Researcher: Which surface of the target, a RidA family protein from Paracoccaceae, does this antibody Fv cover?

Target: MGPAPLSPAVVIEDFVYLSGQVGIDPATGKIVEGGIEEQTRQTMENIKALLAAEGLTPDHVVKSLCFITDVANFTAMNGVYKTYFADPKPARSTVGIVLADPTLLVEIEVIAHRRAA

Starting Fv: VH: EVQLQESGPSLVKPSQTLSLTCSVTGDPVRVDMLSWIRKFPGNKLEYMGYIGPKGETSYHPSLKSRISITRDTSKNQHYLQLSSVTTEDTATYYCANMALRYWGEGTLVTVSA VL: DIVLTQSPATLSVTPGDSVSLSCRASQSVMYFLHWYQQKSHESPRLLIKYYSEPMSGIPSRFSGSGSGTDFTLSINSVETEDFGMYFCQQSSNGLITFGGGTKLEIK

Here is the predicted structure of the unmutated complex.
Amino acid sequence: MGPAPLSPAVVIEDFVYLSGQVGIDPATGKIVEGGIEEQTRQTMENIKALLAAEGLTPDHVVKSLCFITDVANFTAMNGVYKTYFADPKPARSTVGIVLADPTLLVEIEVIAHRRAA
Amino acid sequence: EVQLQESGPSLVKPSQTLSLTCSVTGDPVRVDMLSWIRKFPGNKLEYMGYIGPKGETSYHPSLKSRISITRDTSKNQHYLQLSSVTTEDTATYYCANMALRYWGEGTLVTVSA
Amino acid sequence: DIVLTQSPATLSVTPGDSVSLSCRASQSVMYFLHWYQQKSHESPRLLIKYYSEPMSGIPSRFSGSGSGTDFTLSINSVETEDFGMYFCQQSSNGLITFGGGTKLEIK
């Protein structure tokens, strides 16, 4: 498989724009088993790994977009999501949507700033 | 235009503490999170650990009983201490930003009786 | 730990040759595989991140490919300034690891 038509991260001055992440276990390449909490945890770990590759931590995140496939999962997603951020938390939008793979329950995209922490 | 420079003694005796300083010039906000990496004879690289923006540290498991990474943001300096060294700690030591994009020049430290 | 195995250990070539350097991971690292060059008496230089994305200013003769566990750094028409060590590095979990390196040397 050739490269996807996207960059994992794009850096413009102090801003770092990350591609959306999903609950794929990097070791297996498969969506993790379980429900929204397991997928959210893996999604956030993948975001951390991508931030680290850009020299950043969750403390540098200034904005997140959370996409969930069932709005009934909002509270459960939040329960995991909130453990990754200290105050001040990033600005955020959360929306219900349809994702291309029906086994995906969540996708999260973040924007970071090198001076935010 | 970030520049990193390691300094410290080039010879340390076994059982002593290896102490190195990394001085940062250019944009210190971008490098207030630094990593230390070492290269052994034979060209094996080992990531030693980092210090994060709130002072949190993460260390290689094999080193965590002996390593301390600290910093002084007012001096734009970061410090590595590795206690109880043996000859197996002989290596070239580098500091680098957390993304491993900007690296210092490296300093060879020899541990020898 | 994720072990990165680089091969060959040494590659002897003449300027103008095209070469491929291999890095194999003990488990999938997805796209979190990066390539470094280290010339004699210099610090490591990040060449390619996310296995296939060249850093700004890297000559177009360098390219990366692969997926998951098997990655390749290609140098099309080696130039004299390219001789040195090449390392892969992964960042897919909390512990960063490097490959053992490939030495690219003049024949």

Modeller: The light chain covers the target's Ser7 to Ala9, its loop around Pro26 and its helix from Ala49 to Glu54. The heavy chain continues from that helix toward target Asp59, Arg114 and Arg115. Numbering runs sequentially along each chain, with no antibody scheme. Every complex here is modelled, and every binding outcome is predicted rather than measured. Each step is compared with the parent, the best design so far.

Researcher: What do heavy p.Pro53Leu and light p.Tyr31Leu do?

Modeller: They give a large predicted loss. In the parent, heavy Pro53 rests on target Ala117, while light Tyr31 lies against target Pro8 and hydrogen-bonds to Gln21. Leucine cannot make that bond, but the variant has no reliable placement, and either swap could be responsible.

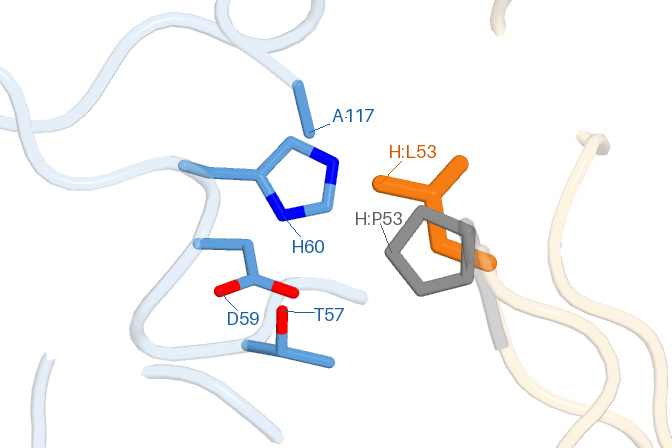
Heavy p.Pro53Leu near target Thr57, Asp59, His60 and Ala117, with the old side chain gray, the new orange and the target blue. Each close-up shows one of several predicted models, with close polar atoms joined by dashes; some don't hold up in repeat predictions, and the text doesn't count them.

Researcher: And heavy p.Asp27Glu with light p.Tyr31Ile?

Modeller: A large loss is predicted. Glutamate keeps the charge that pairs heavy Asp27 with target Arg115, whereas isoleucine lacks tyrosine's ring and hydroxyl. The new contacts are too uncertain to read.

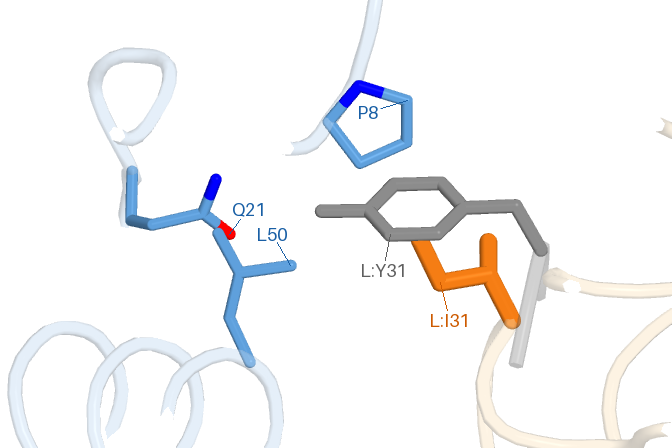
Light p.Tyr31Ile beside target Pro8, Gln21 and Leu50.

Researcher: What about light p.Lys49Arg?

Modeller: Predicted binding falls sharply. This framework lysine forms a salt bridge with target Glu54. Arginine is also positive, so its bulkier tip may fit poorly, though there is no dependable complex to check.

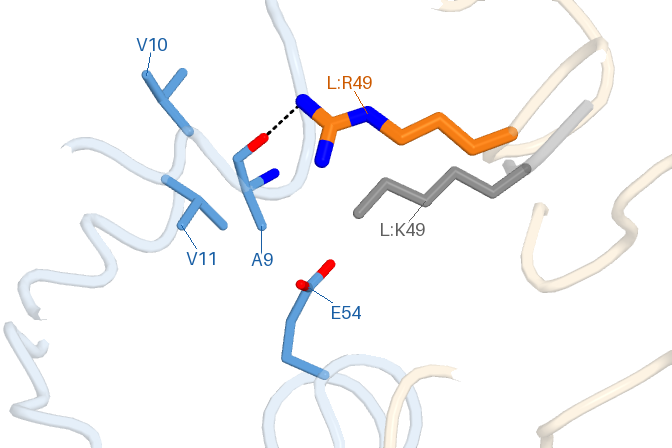
Light p.Lys49Arg with target Ala9, Val10, Val11 and Glu54.

Researcher: How does light p.Tyr31His fare?

Modeller: It brings a large predicted loss, with no clear binding position. Histidine is aromatic and can hydrogen-bond, but is perhaps too short to cover target Pro8 and reach Gln21 as tyrosine does.

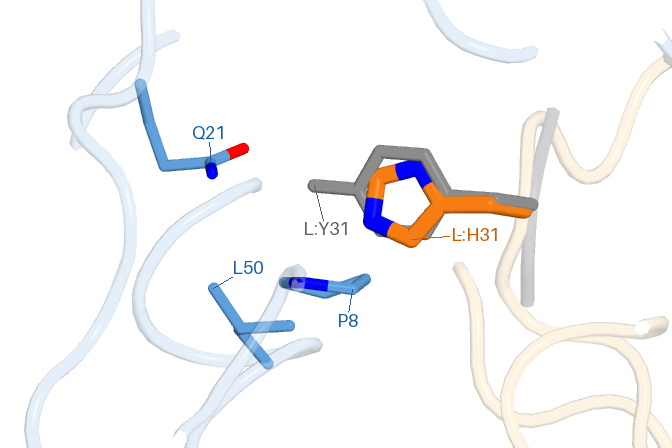
Light p.Tyr31His near target Pro8, Gln21 and Leu50.

Researcher: Take heavy p.Ala99Ile with light p.Tyr31Phe, p.Tyr50Leu and p.Glu53Arg.

Modeller: The predicted loss is large. In the parent, heavy Ala99 touches target Glu54, and light Tyr31, Tyr50 and Glu53 hydrogen-bond to target Gln21, Glu54 and Ser7 respectively. The swaps remove or replace those bonding groups, but the uncertain structure singles out none.

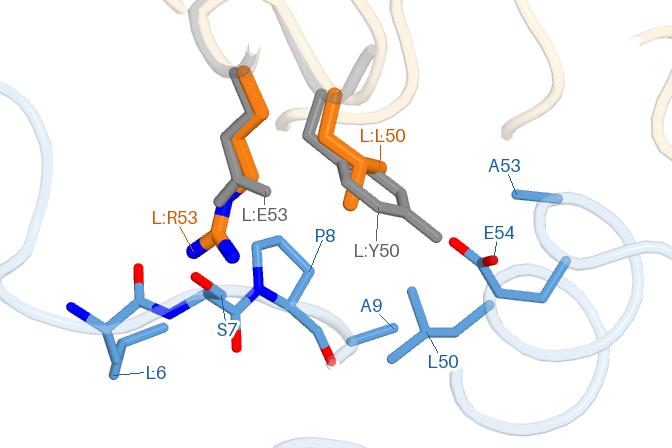
Light p.Tyr50Leu and p.Glu53Arg laid onto the parent's pose, near target Ser7, Pro8 and Glu54.

Researcher: What comes of light p.Ser52Met?

Modeller: Predicted binding is essentially unchanged, so the parent stays. Methionine settles against target Pro3, which serine only grazes, while heavy Met98 loses target Ala52. Those changes may cancel.

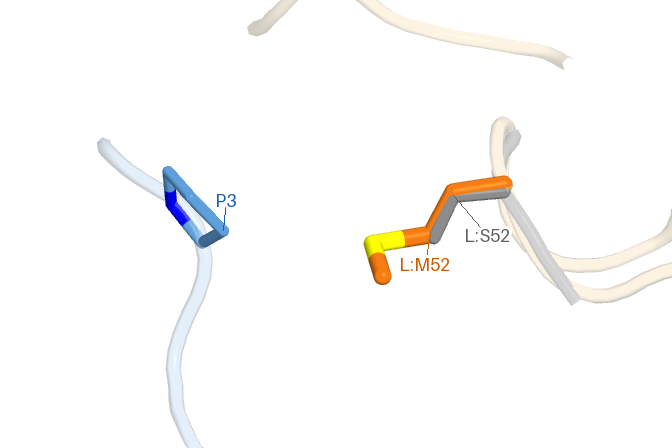
Light p.Ser52Met beside target Pro3.

Researcher: And heavy p.Met98Gln with light p.Met30Ile, p.Tyr51Phe and p.Ser52Val?

Modeller: Together they cause a large predicted loss. Heavy Met98 originally lies on target Ala52 and Gly55, and light Met30 on target Ile24 and Pro26; the other two positions skim target Pro3. Polar or branched replacements might spoil the methionines' fit, but the variant cannot be placed reliably.

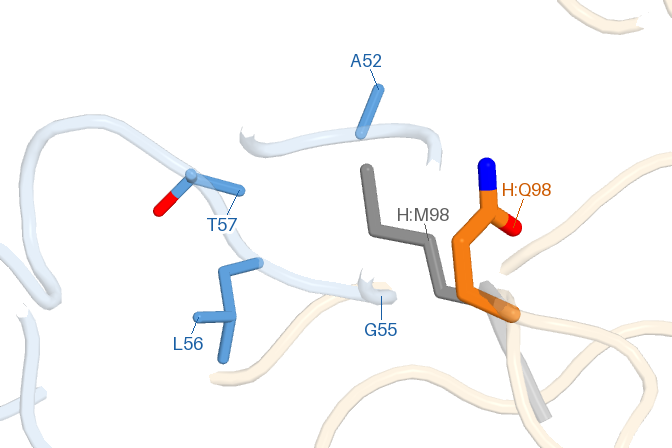
Heavy p.Met98Gln with target Ala52, Gly55, Leu56 and Thr57.

Researcher: What about heavy p.Arg30Leu?

Modeller: That is a predicted gain, and it becomes the parent. The arginine presses against target Arg114, positive against positive, while neutral leucine only brushes it. Relief of repulsion is the likely reason. Elsewhere, heavy Glu56 no longer sits near the like-charged target Asp59, heavy Met33 gains target Gly55, and light Phe32 gains target Ala53.

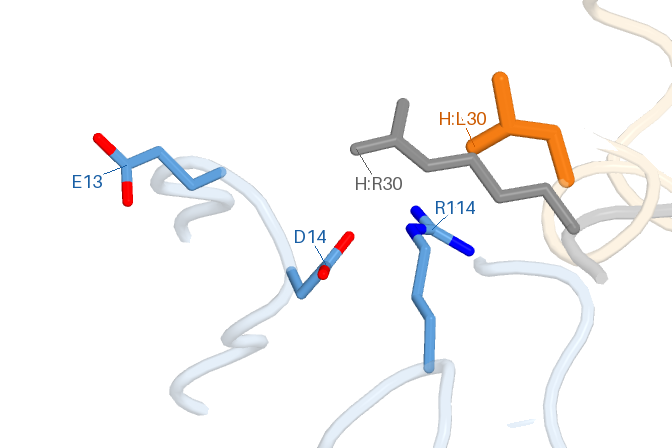
Heavy p.Arg30Leu near target Glu13, Asp14 and Arg114.

Researcher: How do light p.Glu53Asn and p.Ser91Trp fare?

Modeller: They show a large predicted loss. Asparagine gives up the hydrogen bond to target Ser7. Tryptophan reaches target Ala52, where serine hardly meets the helix, but the newly gained contacts with target Gly55 and Ala53 disappear. The added bulk apparently does not compensate.

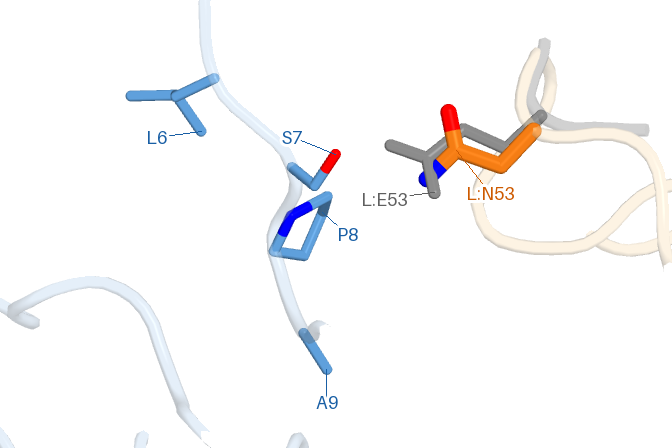
Light p.Glu53Asn alongside target Leu6 to Ala9.

Researcher: And light p.Tyr31Ile with p.Tyr51Glu?

Modeller: The prediction is a large loss. Isoleucine keeps contact with target Pro8 but drops the bond to Gln21, and light position 51 remains peripheral. The same contacts with target Gly55 and Ala53 go too. The missing bond plausibly contributes.

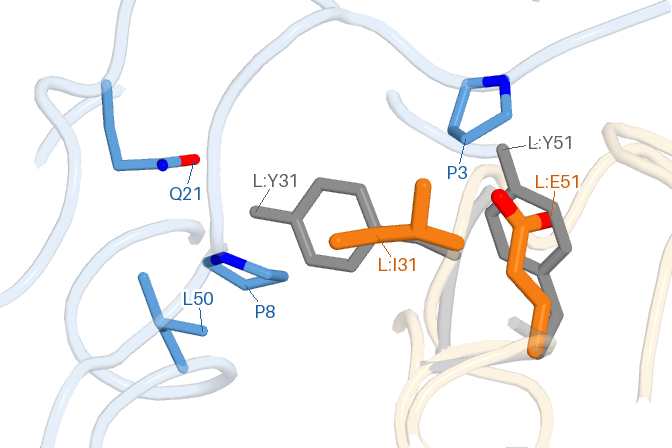
Light p.Tyr31Ile and p.Tyr51Glu with target Pro3, Pro8, Gln21 and Leu50.

Researcher: What do heavy p.Met33Leu and light p.Phe32Leu do?

Modeller: They yield a predicted gain, and both carry forward. Heavy Leu33 keeps target Thr57 but releases Gly55 and Leu56. Light Leu32 only skims target Ala49, Leu50 and Ala53, which phenylalanine covers, while light Met30 picks up target Ile24. These mostly thinner contacts do not explain the gain.

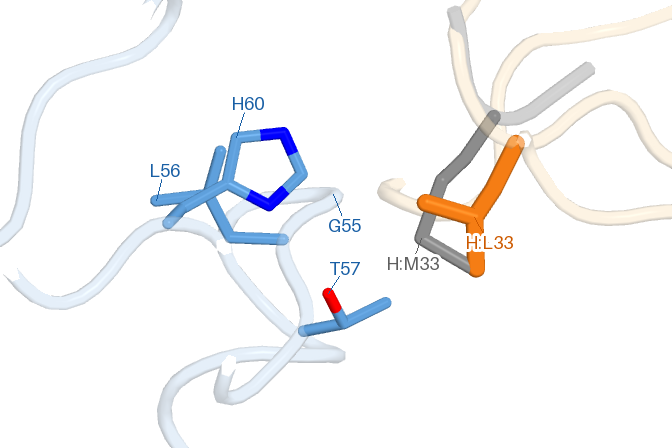
Heavy p.Met33Leu near target Gly55, Leu56, Thr57 and His60.

Researcher: Take heavy p.Ala99Leu with light p.Ser28Ile, p.Tyr50Leu and p.Glu53Tyr.

Modeller: A large predicted loss follows, without a trustworthy complex. The light swaps replace side chains that hydrogen-bond to the target's Pro26 backbone, Glu54 and Ser7, and the heavy swap adds bulk beside target Glu54. Any could matter.

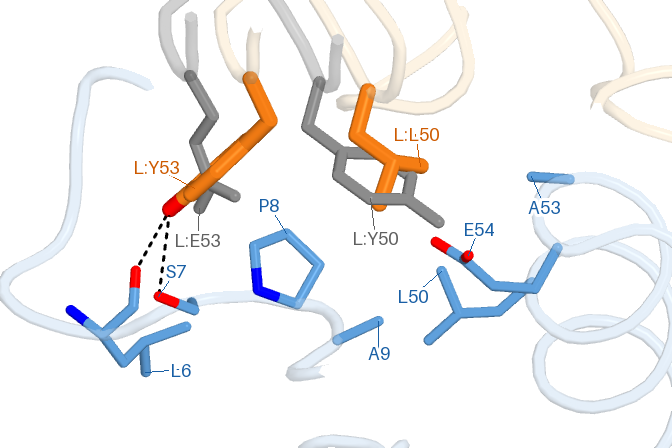
Light p.Tyr50Leu and p.Glu53Tyr near target Ser7, Pro8 and Glu54.

Researcher: What about light p.Tyr50Leu alone?

Modeller: It too is a large predicted loss. Tyrosine spans target Pro8, Ala9, Leu50 and Ala53 and hydrogen-bonds to Glu54; leucine retains only Pro8 and Leu50. Light Lys49 also loses its bond to the target's Ala53 backbone, and light Glu53 its bond to target Ser7. Although light Leu32 gains helix contact, the tyrosine seems to hold this region together.

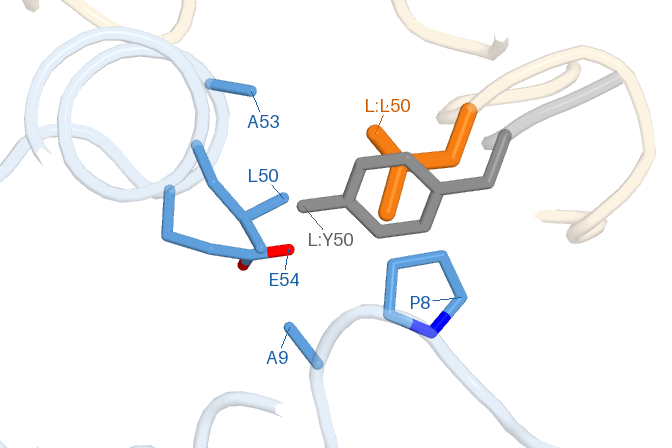
Light p.Tyr50Leu among target Pro8, Ala9, Leu50, Ala53 and Glu54.

Researcher: And heavy p.Val31Gly, p.Leu33Ser and p.Gly52Thr with light p.Ser28Arg?

Modeller: This step gives a predicted gain, and all four enter the parent. Heavy Thr52 takes over target Thr57 from heavy position 33, while heavy position 31 makes no steady contact before or after. Light Arg28 trades the bond to the target's Pro26 backbone for wider contact along Ala27, Thr28 and Gly29. Heavy Pro53, Lys54 and Met98 gain packing against target His60, Asp59 and Leu56 respectively. Broader coverage may explain it, but no swap is isolated.

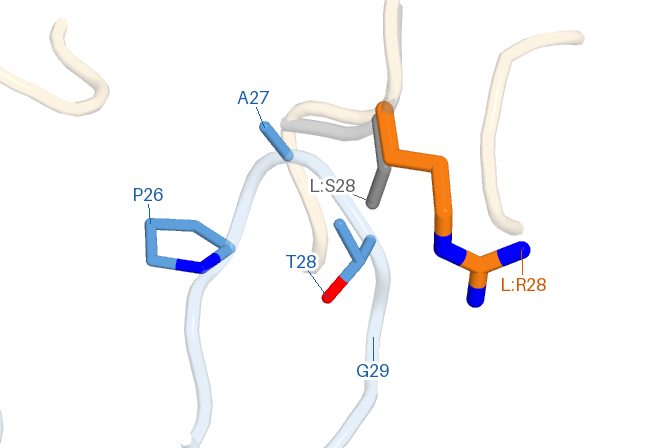
Light p.Ser28Arg alongside target Pro26 to Gly29.

Researcher: How does light p.Tyr51His fare?

Modeller: The prediction is about level, and the parent stays. Tyrosine grazes target Pro3 and Ala4, and histidine makes no lasting contact, so little appears to be at stake.

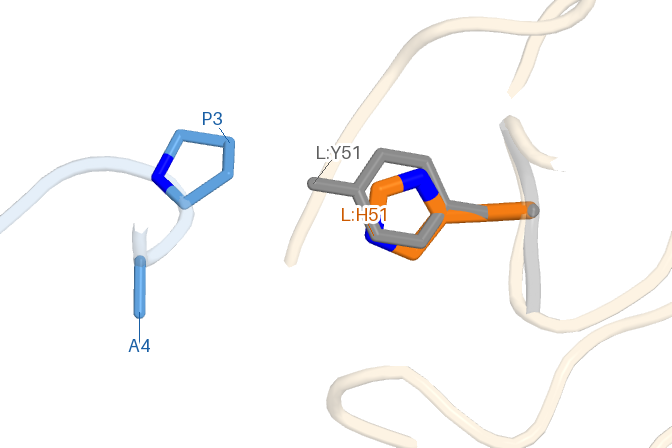
Light p.Tyr51His beside target Pro3 and Ala4.

Researcher: What comes of light p.Tyr50Arg with p.Glu53Asp?

Modeller: Predicted binding suffers a large loss. Arginine forms a salt bridge with target Glu54 and keeps Pro8, but abandons Ala9, Leu50 and Ala53. The shorter aspartate loses target Ser7. Heavy-chain contacts shift too, with heavy Lys54 trading its salt bridge to target Asp59 for a backbone hydrogen bond. Charge pairing seems insufficient to offset what goes.

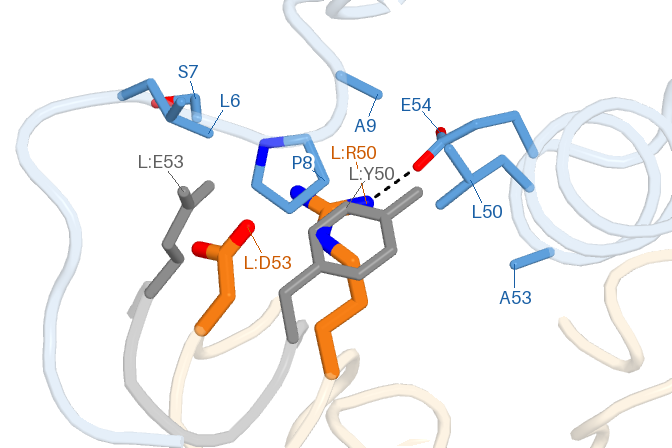
Light p.Tyr50Arg and p.Glu53Asp near target Ser7, Pro8 and Glu54.

Researcher: And heavy p.Met98Asn with light p.Arg28Leu, p.Tyr31Asn and p.Asn93Leu?

Modeller: They amount to a large predicted loss. Shorter side chains could weaken the parent's contacts around target Gly55, Thr28 and Gln21, whereas light Asn93 scarcely meets target Pro26. With no settled placement, the cause stays open.

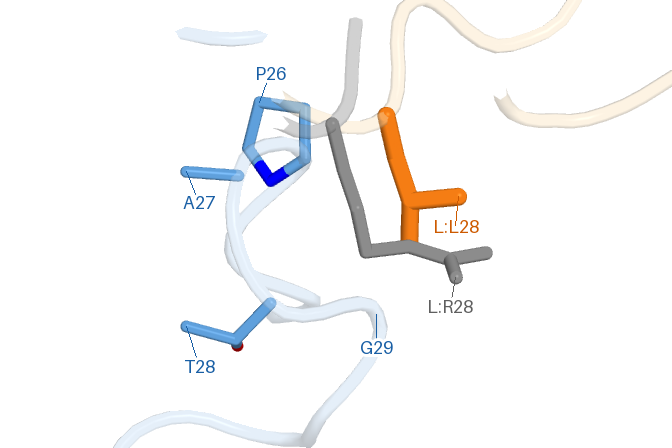
Light p.Arg28Leu alongside target Pro26 to Gly29.

Researcher: Which design is best overall?

Modeller: The one carrying heavy p.Arg30Leu, p.Val31Gly, p.Met33Ser and p.Gly52Thr with light p.Ser28Arg and p.Phe32Leu. It shows a large predicted gain over the start, with a confidently modelled interface.

Final Fv: VH: EVQLQESGPSLVKPSQTLSLTCSVTGDPVLGDSLSWIRKFPGNKLEYMGYITPKGETSYHPSLKSRISITRDTSKNQHYLQLSSVTTEDTATYYCANMALRYWGEGTLVTVSA VL: DIVLTQSPATLSVTPGDSVSLSCRASQRVMYLLHWYQQKSHESPRLLIKYYSEPMSGIPSRFSGSGSGTDFTLSINSVETEDFGMYFCQQSSNGLITFGGGTKLEIK

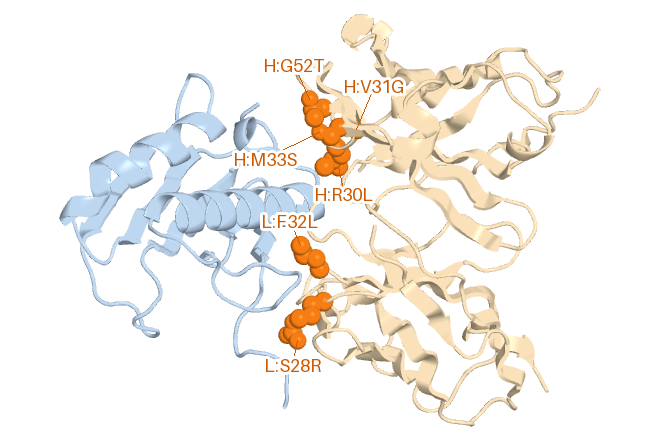
The whole final complex, with the target pale blue, the binder pale orange and side chains differing from the start as orange spheres.

Researcher: What does this target want from a binder?

Modeller: The predictions favor tyrosines at light 31 and 50, combining ring packing around target Pro8 with hydrogen bonds to Gln21 and Glu54, and lysine at light 49 facing target Glu54. Single swaps support each. Glutamate at light 53, bonding to target Ser7, also looks preferred, though only combined swaps test it.

Around that core, the favored design pairs heavy Asp27 with target Arg115 and heavy Lys54 with target Asp59, and puts neutral heavy Leu30 beside target Arg114. Long side chains at light 28, light 30 and heavy 98 lie along the target's loops, and heavy Thr52 meets target Thr57, though their separate contributions are unknown.

The predictions argue against positive charge beside target Arg114, against shortening either key tyrosine, and against assuming that arginine can stand in for light Lys49.